The target is an HxlR-like helix-turn-helix family protein from Francisella.

Target sequence: MSDTYKNVTNKHSEESCRPFREILSLVGDKWSIILISLLENKTKRFSELQRDVSEISQRILSLSLRNLERNGLVSRRVESTVPPSVYYSLTPLGETLLVYVKEIINWTRINYKEIKKSQELFDQKR

Starting minibinder sequence: EYDLDDFFEAVFYILSDMGDDVLRRFGISSAEDRAEAAEELSEAALEAHGGDLRALWETAYRLAESDPEAFIRRYYRRYR

Modelled complex:
């Protein structure tokens, strides 16, 4: 039995709740998670991301990318060409988050049919 | 290449790098306001250049880059 285990119950209730709630707001946005996954091992222009996700509005895409940049998950690089070439890519921090994003995507792929079946049964009882 | 979505993105960042006091004079205060303004500016600038994406980048973008306030005054329909 190791004495190195710490009881973290009180710590989790105070120290971790606010930071976790803030990050949930970031990753709970469906576009943020999708954008992180689209940048796996890739560097893309805004227009390429817009074409990858045709249903996202231009406004929401710009806000999502700026928020990801502000949080240090995505980098924006400008090259001085005519017109200027602007590229988005994951930062090292963003790459660490991608690992968990991929797990969420994989879980969804595996379980989506079961979730939809549950919704249909629930909606039929209305 | 000459893409409207990339033009929008460039304008959005030009607005985002302007001072808050400057943007407030044009009625632009939140991040959502900046994105909306960038969209309207991009559409208006494209219309002013007859849909010519090359002219958009070579003329309207040069103005936005060198004199953002003049760019807003010229193309922002809500500012009168």
């Amino acid at each position: 039995m190791s004495d190195t285990y710490k009881n973290v119950t009180n710590k989790h209730s105070e120290e971790s709740c606010r930071p976790f709630r803030e990050i949930l707001s970031l990753v709970g946005d469906k576009w943020s998670i999708i954008l992180i996954s689209l940048l796996e091992n890739k560097t893309k222009r805004f227009s390429e991301l817009q074409r990858d996700v045709s249903e996202i509005s231009q406004r929401i895409l710009s806000l999502s990318l700026r928020n990801l940049e502000r949080n240090g998950l995505v980098s924006r690089r400008v090259e001085s060409t005519v017109p200027p070439s602007v590229y988005y890519s994951l930062t090292p921090l963003g790459e660490t988050l991608l690992v968990y994003v991929k797990e969420i995507i994989n879980w969804t792929r595996i379980n989506y049919k079961e979730i939809k079946k549950s919704q249909e049964l629930f909606d039929q009882k209305r | 290449e000459y893409d409207l979505d990339d033009f929008f993105e460039a304008v959005f960042y030009i607005l985002s790098d302007m001072g808050d006091d400057v943007l407030r004079r044009f009625g632009i205060s939140s991040a959502e306001d900046r994105a909306e303004a960038a969209e309207e500016l991009s559409e208006a600038a494209l219309e002013a250049h007859g849909g010519d994406l090359r002219a958009l980048w070579e003329t309207a973008y040069r103005l936005a880059e060198s004199d953002p306030e003049a760019f807003i005054r010229r193309y922002y329909r809500r500012y009168r």

All structures and binding outcomes described here come from computation, and none has been measured experimentally.

What happens when Y61I puts isoleucine in place of a tyrosine in the binder's helix 4?

Result: The modelled interface deteriorates. Tyr61 rests against the target's Pro84, whereas Ile61 finds no lasting partner. Aromatic faces pair well with proline rings, and the shorter, branched side chain probably cannot reach this one. The starting sequence remains the working design.

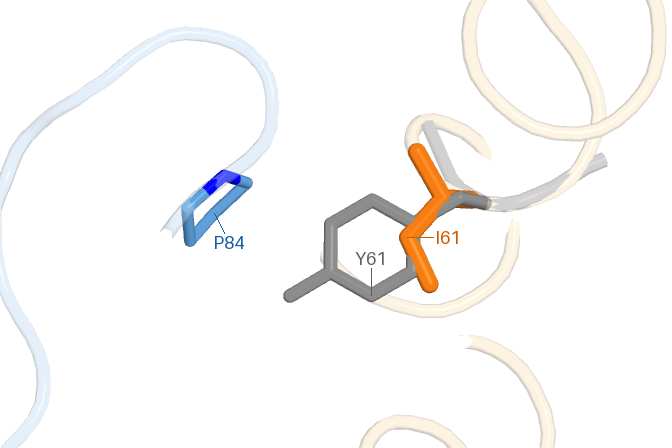
Y61I beside target Pro84, with the old side chain in gray, the new one in orange and the target in blue. These views use one predicted model apiece and draw its polar contacts as dashes; the text follows the consensus of the predictions, so the two can differ.

How does D6K, a charge reversal in helix 1, fare?

Result: The modelled interface deteriorates, and the swap is dropped. Binder Asp6 forms a salt bridge with target Arg45 and hydrogen bonds with the backbone and side chain of Ser47. Lys6 trades these for contact with target Pro83 and brings its positive charge close to Arg45. Binder Asp3 also loses its salt bridge to target Arg51.

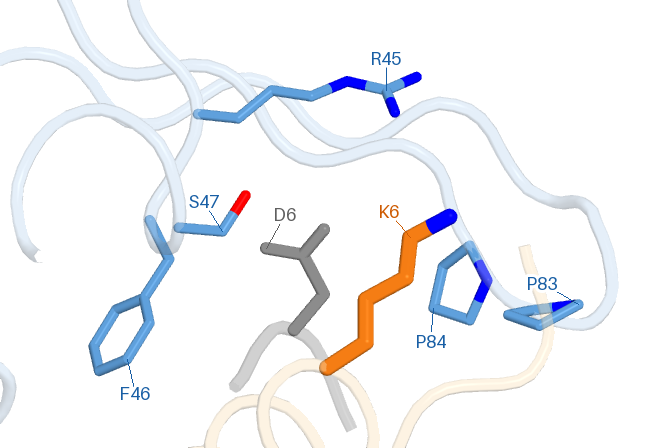
D6K among target Arg45, Phe46, Ser47, Pro83 and Pro84.

What comes of Y13F/E39R, which removes a hydroxyl in helix 1 and reverses a charge in helix 3?

Result: The modelled interface deteriorates sharply, so neither swap stays. Binder Phe13 still lies against target Arg66 and Arg76 but lacks the tyrosine's hydrogen bond to Glu69. Binder Arg39 gives up the glutamate's packing and salt bridge with target Arg59 and only grazes Gln58. This mutant cannot separate the costs of the two swaps.

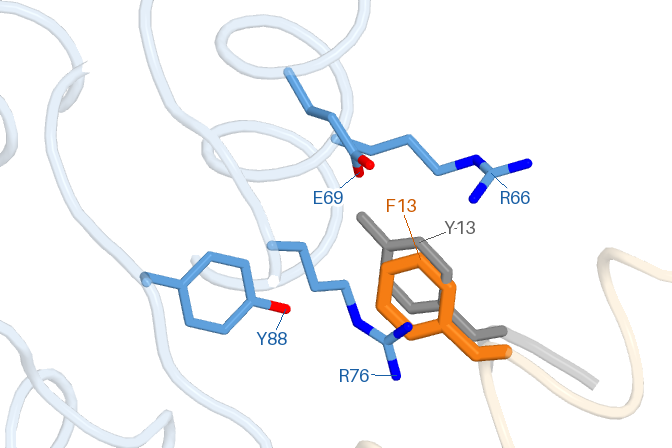
Y13F with target Arg66, Glu69, Arg76 and Tyr88.

E9A/S16D removes an acid from helix 1 and adds another two turns along. What is the effect?

Result: The modelled interface improves, and this mutant becomes the working design. Binder Ala9 loses the glutamate's salt bridge to target Arg76 and hydrogen bond to Tyr88, but nestles against Phe46 and Val86. Where binder Ser16 simply touches target Arg66, Asp16 forms salt bridges with Arg66 and Arg76, despite the nearby negative charge of target Glu69. The pair may work by giving Arg76 a new partner while taking charge off a hydrophobic patch.

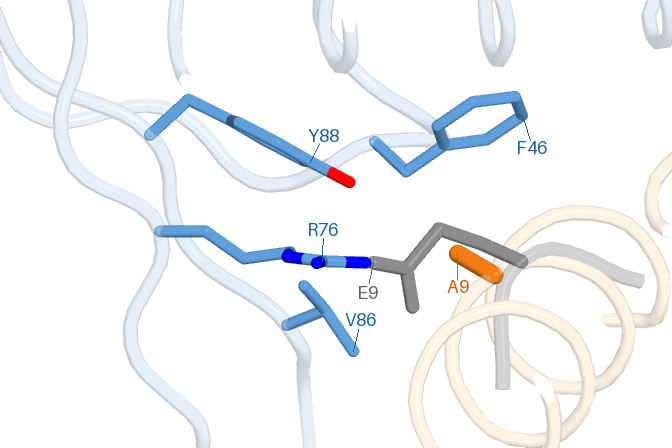
E9A with target Phe46, Arg76, Val86 and Tyr88.

What does E1Q do by neutralizing the binder's first side chain?

Result: The modelled interface is essentially unchanged, and Glu1 stays. Glutamate and glutamine both merely brush target Arg45 and Pro83, which suggests that the charge on this loop residue matters little.

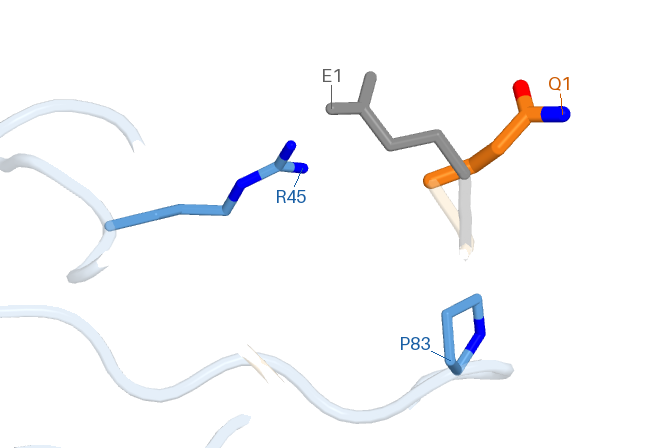
E1Q near target Arg45 and Pro83.

How does Y13M, replacing a ring in helix 1 with a flexible hydrophobic chain, compare?

Result: The modelled interface holds about level, so the working design keeps Tyr13. Methionine preserves the tyrosine's contacts with target Arg76 and Val78 and adds Val86, which binder Ala9 lets go. The salt bridge to target Arg76 passes from binder Asp16 to Asp17. The contacts seem to be redistributed with little net gain.

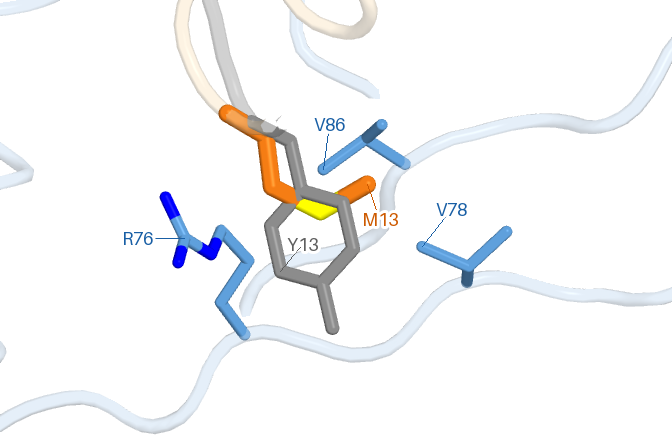
Y13M with target Arg76, Val78 and Val86.

What follows when E39W puts a large aromatic side chain in helix 3?

Result: There is a severe deterioration in the modelled interface, and the swap is discarded. Binder Trp39 leans on target Gln58, but the glutamate's salt bridge and packing with Arg59 disappear. Binder Glu36 loses hold of that arginine too. Together with the earlier mutant containing E39R, this points to a need for an acid here.

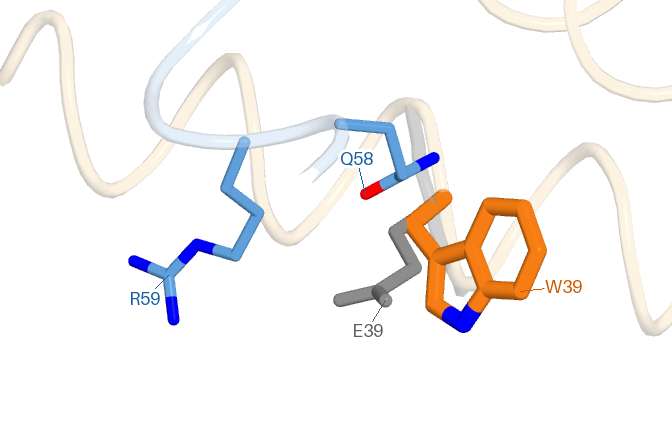
E39W beside target Gln58 and Arg59.

D3A/F12A trims one side chain in the opening loop and one in helix 1. How does it turn out?

Result: The modelled interface deteriorates, and both original residues stay. Binder Ala3 cannot make the aspartate's salt bridge to target Arg51. Binder Phe12 fits against target Ser62 and Arg66, whereas Ala12 hardly reaches the target. A charge pair and a packing surface vanish together, so the share due to each is unknown.

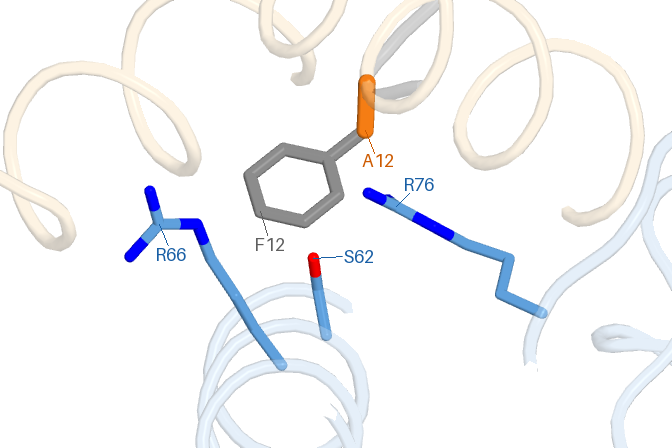
F12A with target Ser62, Arg66 and Arg76.

What is the effect of A10L, which enlarges a nonpolar side chain in helix 1?

Result: The modelled interface improves, and Leu10 joins the working design. Alanine only skims target Val86, while leucine settles against both Val78 and Val86. These strand residues offer a hydrophobic surface that the longer side chain plausibly shields from water. Binder Asp16 also gains packing against target Arg76.

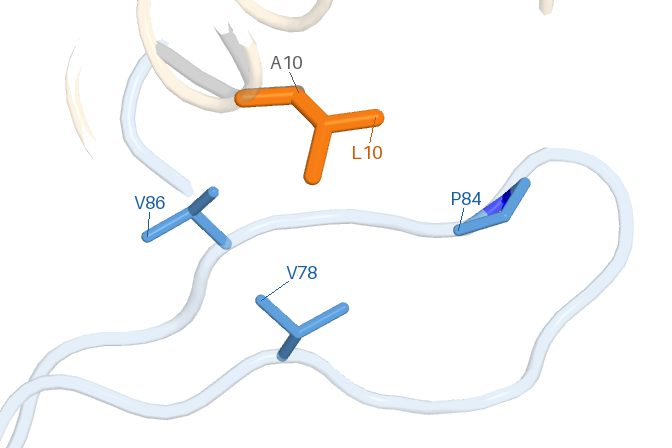
A10L with target Val78, Pro84 and Val86.

And if L10K places a positive charge at that same position?

Result: The modelled interface deteriorates steeply, so leucine stays. Binder Lys10 touches target Pro84 and Val86 but loses Val78, and binder Asp16 loses both its packing and its salt bridge with target Arg76. A charged amine is probably ill suited to a patch of valines with an arginine close by.

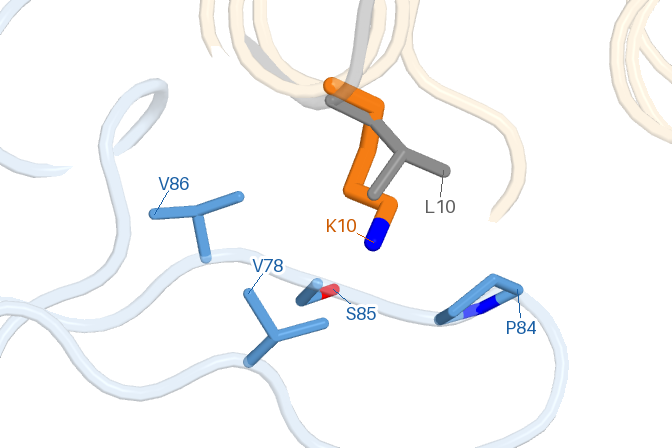
L10K among target Val78, Pro84, Ser85 and Val86.

How does the working design respond to Y13Q, a polar amide in place of a helix 1 ring?

Result: Its modelled interface deteriorates, and Tyr13 is retained. Glutamine keeps contact with target Arg76 but not Val78, and binder Asp16 again parts from Arg76. Since methionine reaches Val78 and is tolerated, hydrophobic bulk appears to be the useful feature at this position.

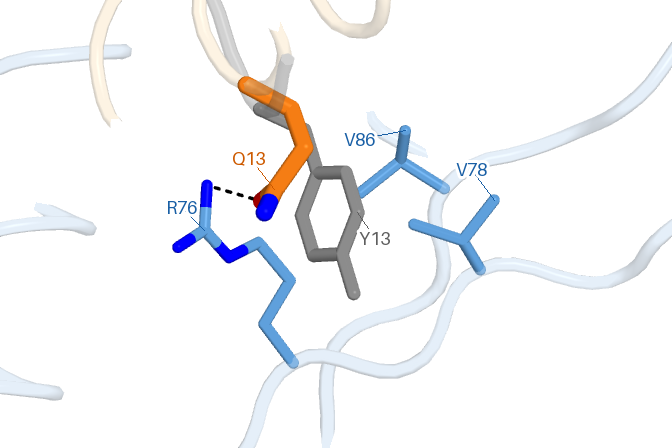
Y13Q with target Arg76, Val78 and Val86.

What does E65R, a charge reversal in helix 4, bring about?

Result: The modelled interface improves, and Arg65 is carried forward. Neither glutamate nor arginine here makes a persistent contact with the target, so the position's own contacts do not explain the gain. Elsewhere, binder Asp3, Asp6 and Leu10 pick up packing with target Ser47, Arg45 and Ser85, respectively, perhaps through a small shift in how the binder sits.

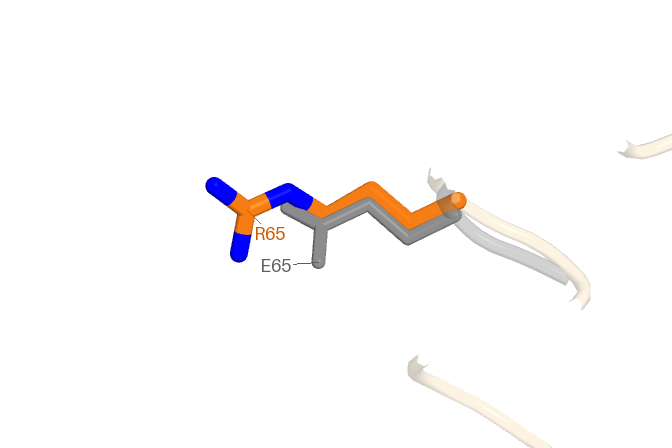
E65R on the binder, with no target residue near enough to be drawn.

A9E restores the starting glutamate in helix 1. What happens?

Result: The modelled interface deteriorates, leaving Ala9 in place. Glutamate keeps the contacts with target Phe46 and Val86 and adds hydrogen bonds to Ser62 and Tyr88. However, binder Asp6, Leu10 and Phe12 lose packing with target Arg45, Ser85 and Ser62, respectively. The larger side chain may keep the rest of the helix from seating closely.

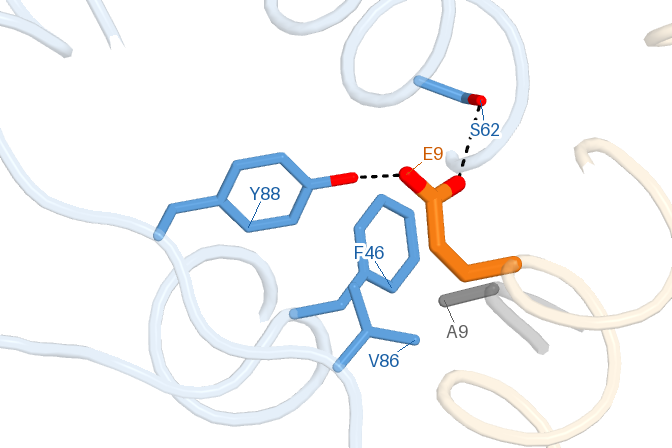
A9E with target Phe46, Ser62, Val86 and Tyr88.

What difference does E1F make by putting an aromatic ring at the binder's N terminus?

Result: The modelled interface stays much the same, and the swap is not adopted. Glu1 has only glancing contact with target Val82 and Pro83, and Phe1 is just as loosely associated with these and Arg45. As with glutamine, the chain end seems too peripheral to matter.

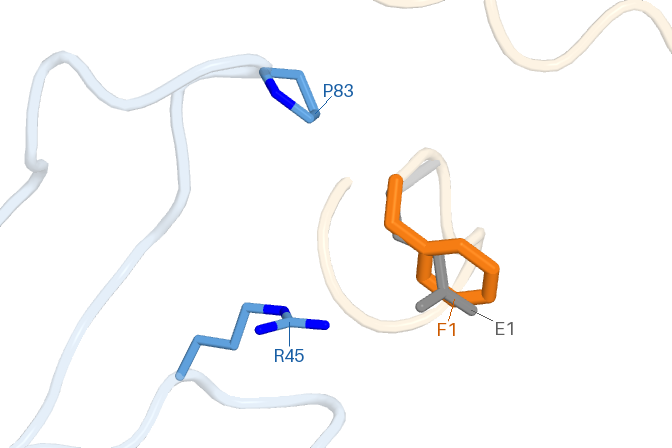
E1F near target Arg45 and Pro83.

How does L10E/R34V fare, adding an acid to helix 1 and removing a base from helix 3?

Result: The modelled interface deteriorates greatly, and both swaps are set aside. Binder Glu10 gains a salt bridge with target Arg76 but loses the leucine's contacts with Val78 and Ser85. Binder Val34 removes a positive charge near target Arg66 and makes no lasting contact, while binder Asp5 loses its hydrogen bond to target Gln58. The L10K outcome makes charge at position 10 a likely cause, although R34V is not tested alone.

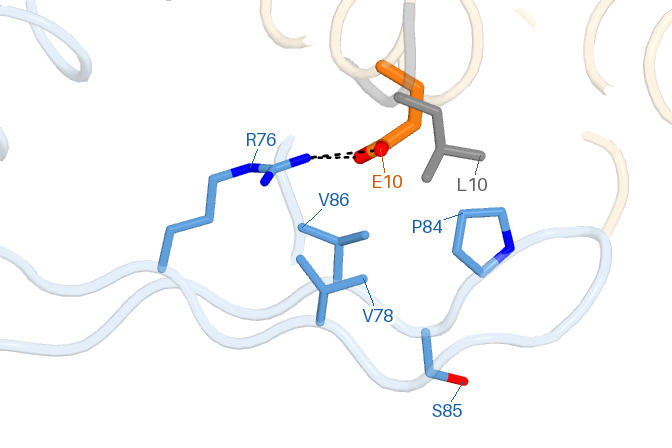
L10E with target Arg76, Val78, Pro84, Ser85 and Val86.

What about A9Q, which gives helix 1 a side chain of glutamate's size without its charge?

Result: With glutamine the modelled interface deteriorates, so alanine remains. Binder Gln9 hydrogen bonds to target Ser62 and Tyr88 and still touches Phe46, but loses Val86. Binder Asp3 and Asp6 also lose packing around target Ser47. Because the acid and the amide both fall short of alanine, size or polarity is a likelier problem than charge alone.

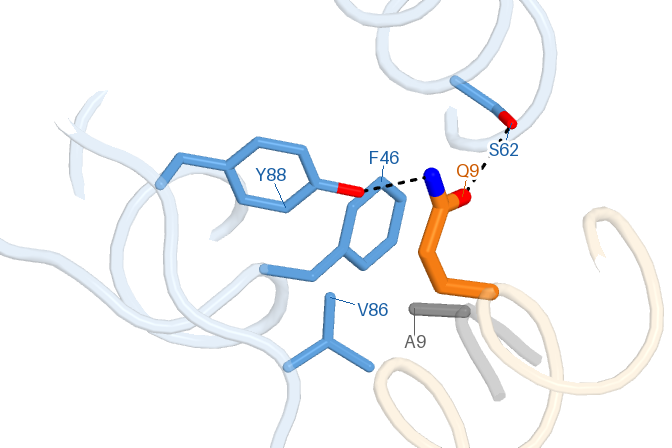
A9Q with target Phe46, Ser62, Val86 and Tyr88.

What happens when A31F replaces a small helix 3 side chain with a ring?

Result: The modelled interface deteriorates drastically, and Ala31 is kept. Either residue contacts target Arg66, so the ring gains no new partner. Meanwhile, binder Glu36 and Glu39 stop packing against target Arg59, as does binder Asp6 against target Arg45. The extra bulk may lever helix 3 out of position.

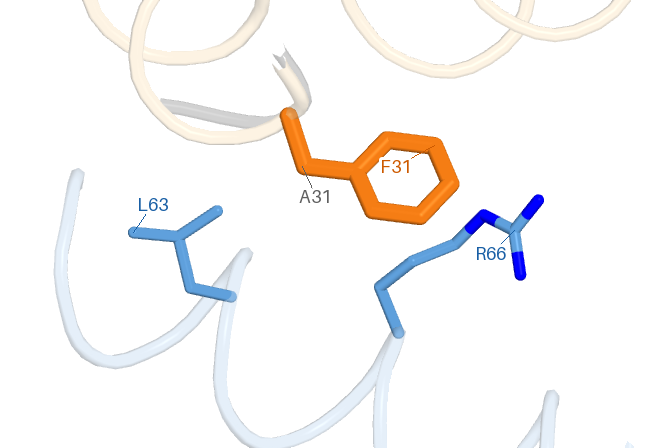
A31F beside target Leu63 and Arg66.

The best design overall carries E9A/A10L/S16D/E65R. Its interface is modelled with confidence and is predicted to be far better than that of the starting design.

Final sequence: EYDLDDFFALVFYILDDMGDDVLRRFGISSAEDRAEAAEELSEAALEAHGGDLRALWETAYRLARSDPEAFIRRYYRRYR

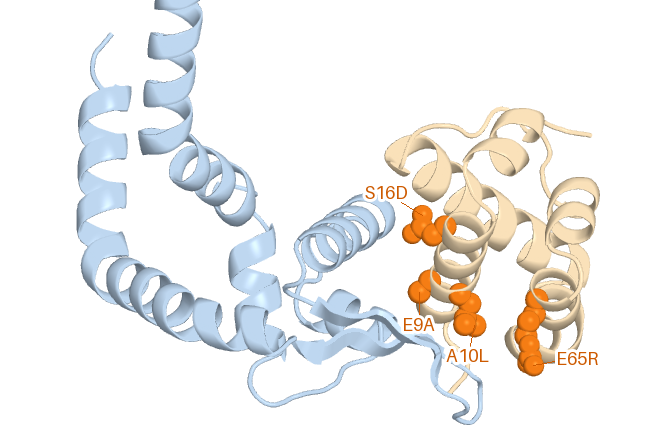
The final complex, with the target in pale blue, the binder in pale orange and the side chains that differ from the start as orange spheres.

The predictions favor a binder that meets this target's arginines with acids. Binder Asp6 pairs with target Arg45 and hydrogen bonds to Ser47, binder Asp16 bridges target Arg66 and Arg76, and binder Glu39 holds target Arg59. Binder Asp3 and Asp5 add polar links to target Arg51 and Gln58. Single swaps support the acids at positions 6 and 39 most directly.

Between these charges, the models favor closely fitted nonpolar side chains: alanine at 9 against target Phe46, leucine at 10 over target Val78 and Val86, and tyrosine or methionine at 13. Binder Phe8 and Phe12 lie along the target helix bearing Ser62, while binder Trp57 and Tyr61 cover the target loop around Pro84. Arginine at 65 is favored for no evident direct reason, and position 1 appears indifferent.

The predictions argue against charge at position 10, long polar side chains at 9, glutamine at 13, a bulky ring at 31 and loss of the ring at 61. In these models, an added hydrogen bond or salt bridge often fails to make up for disturbed packing around it.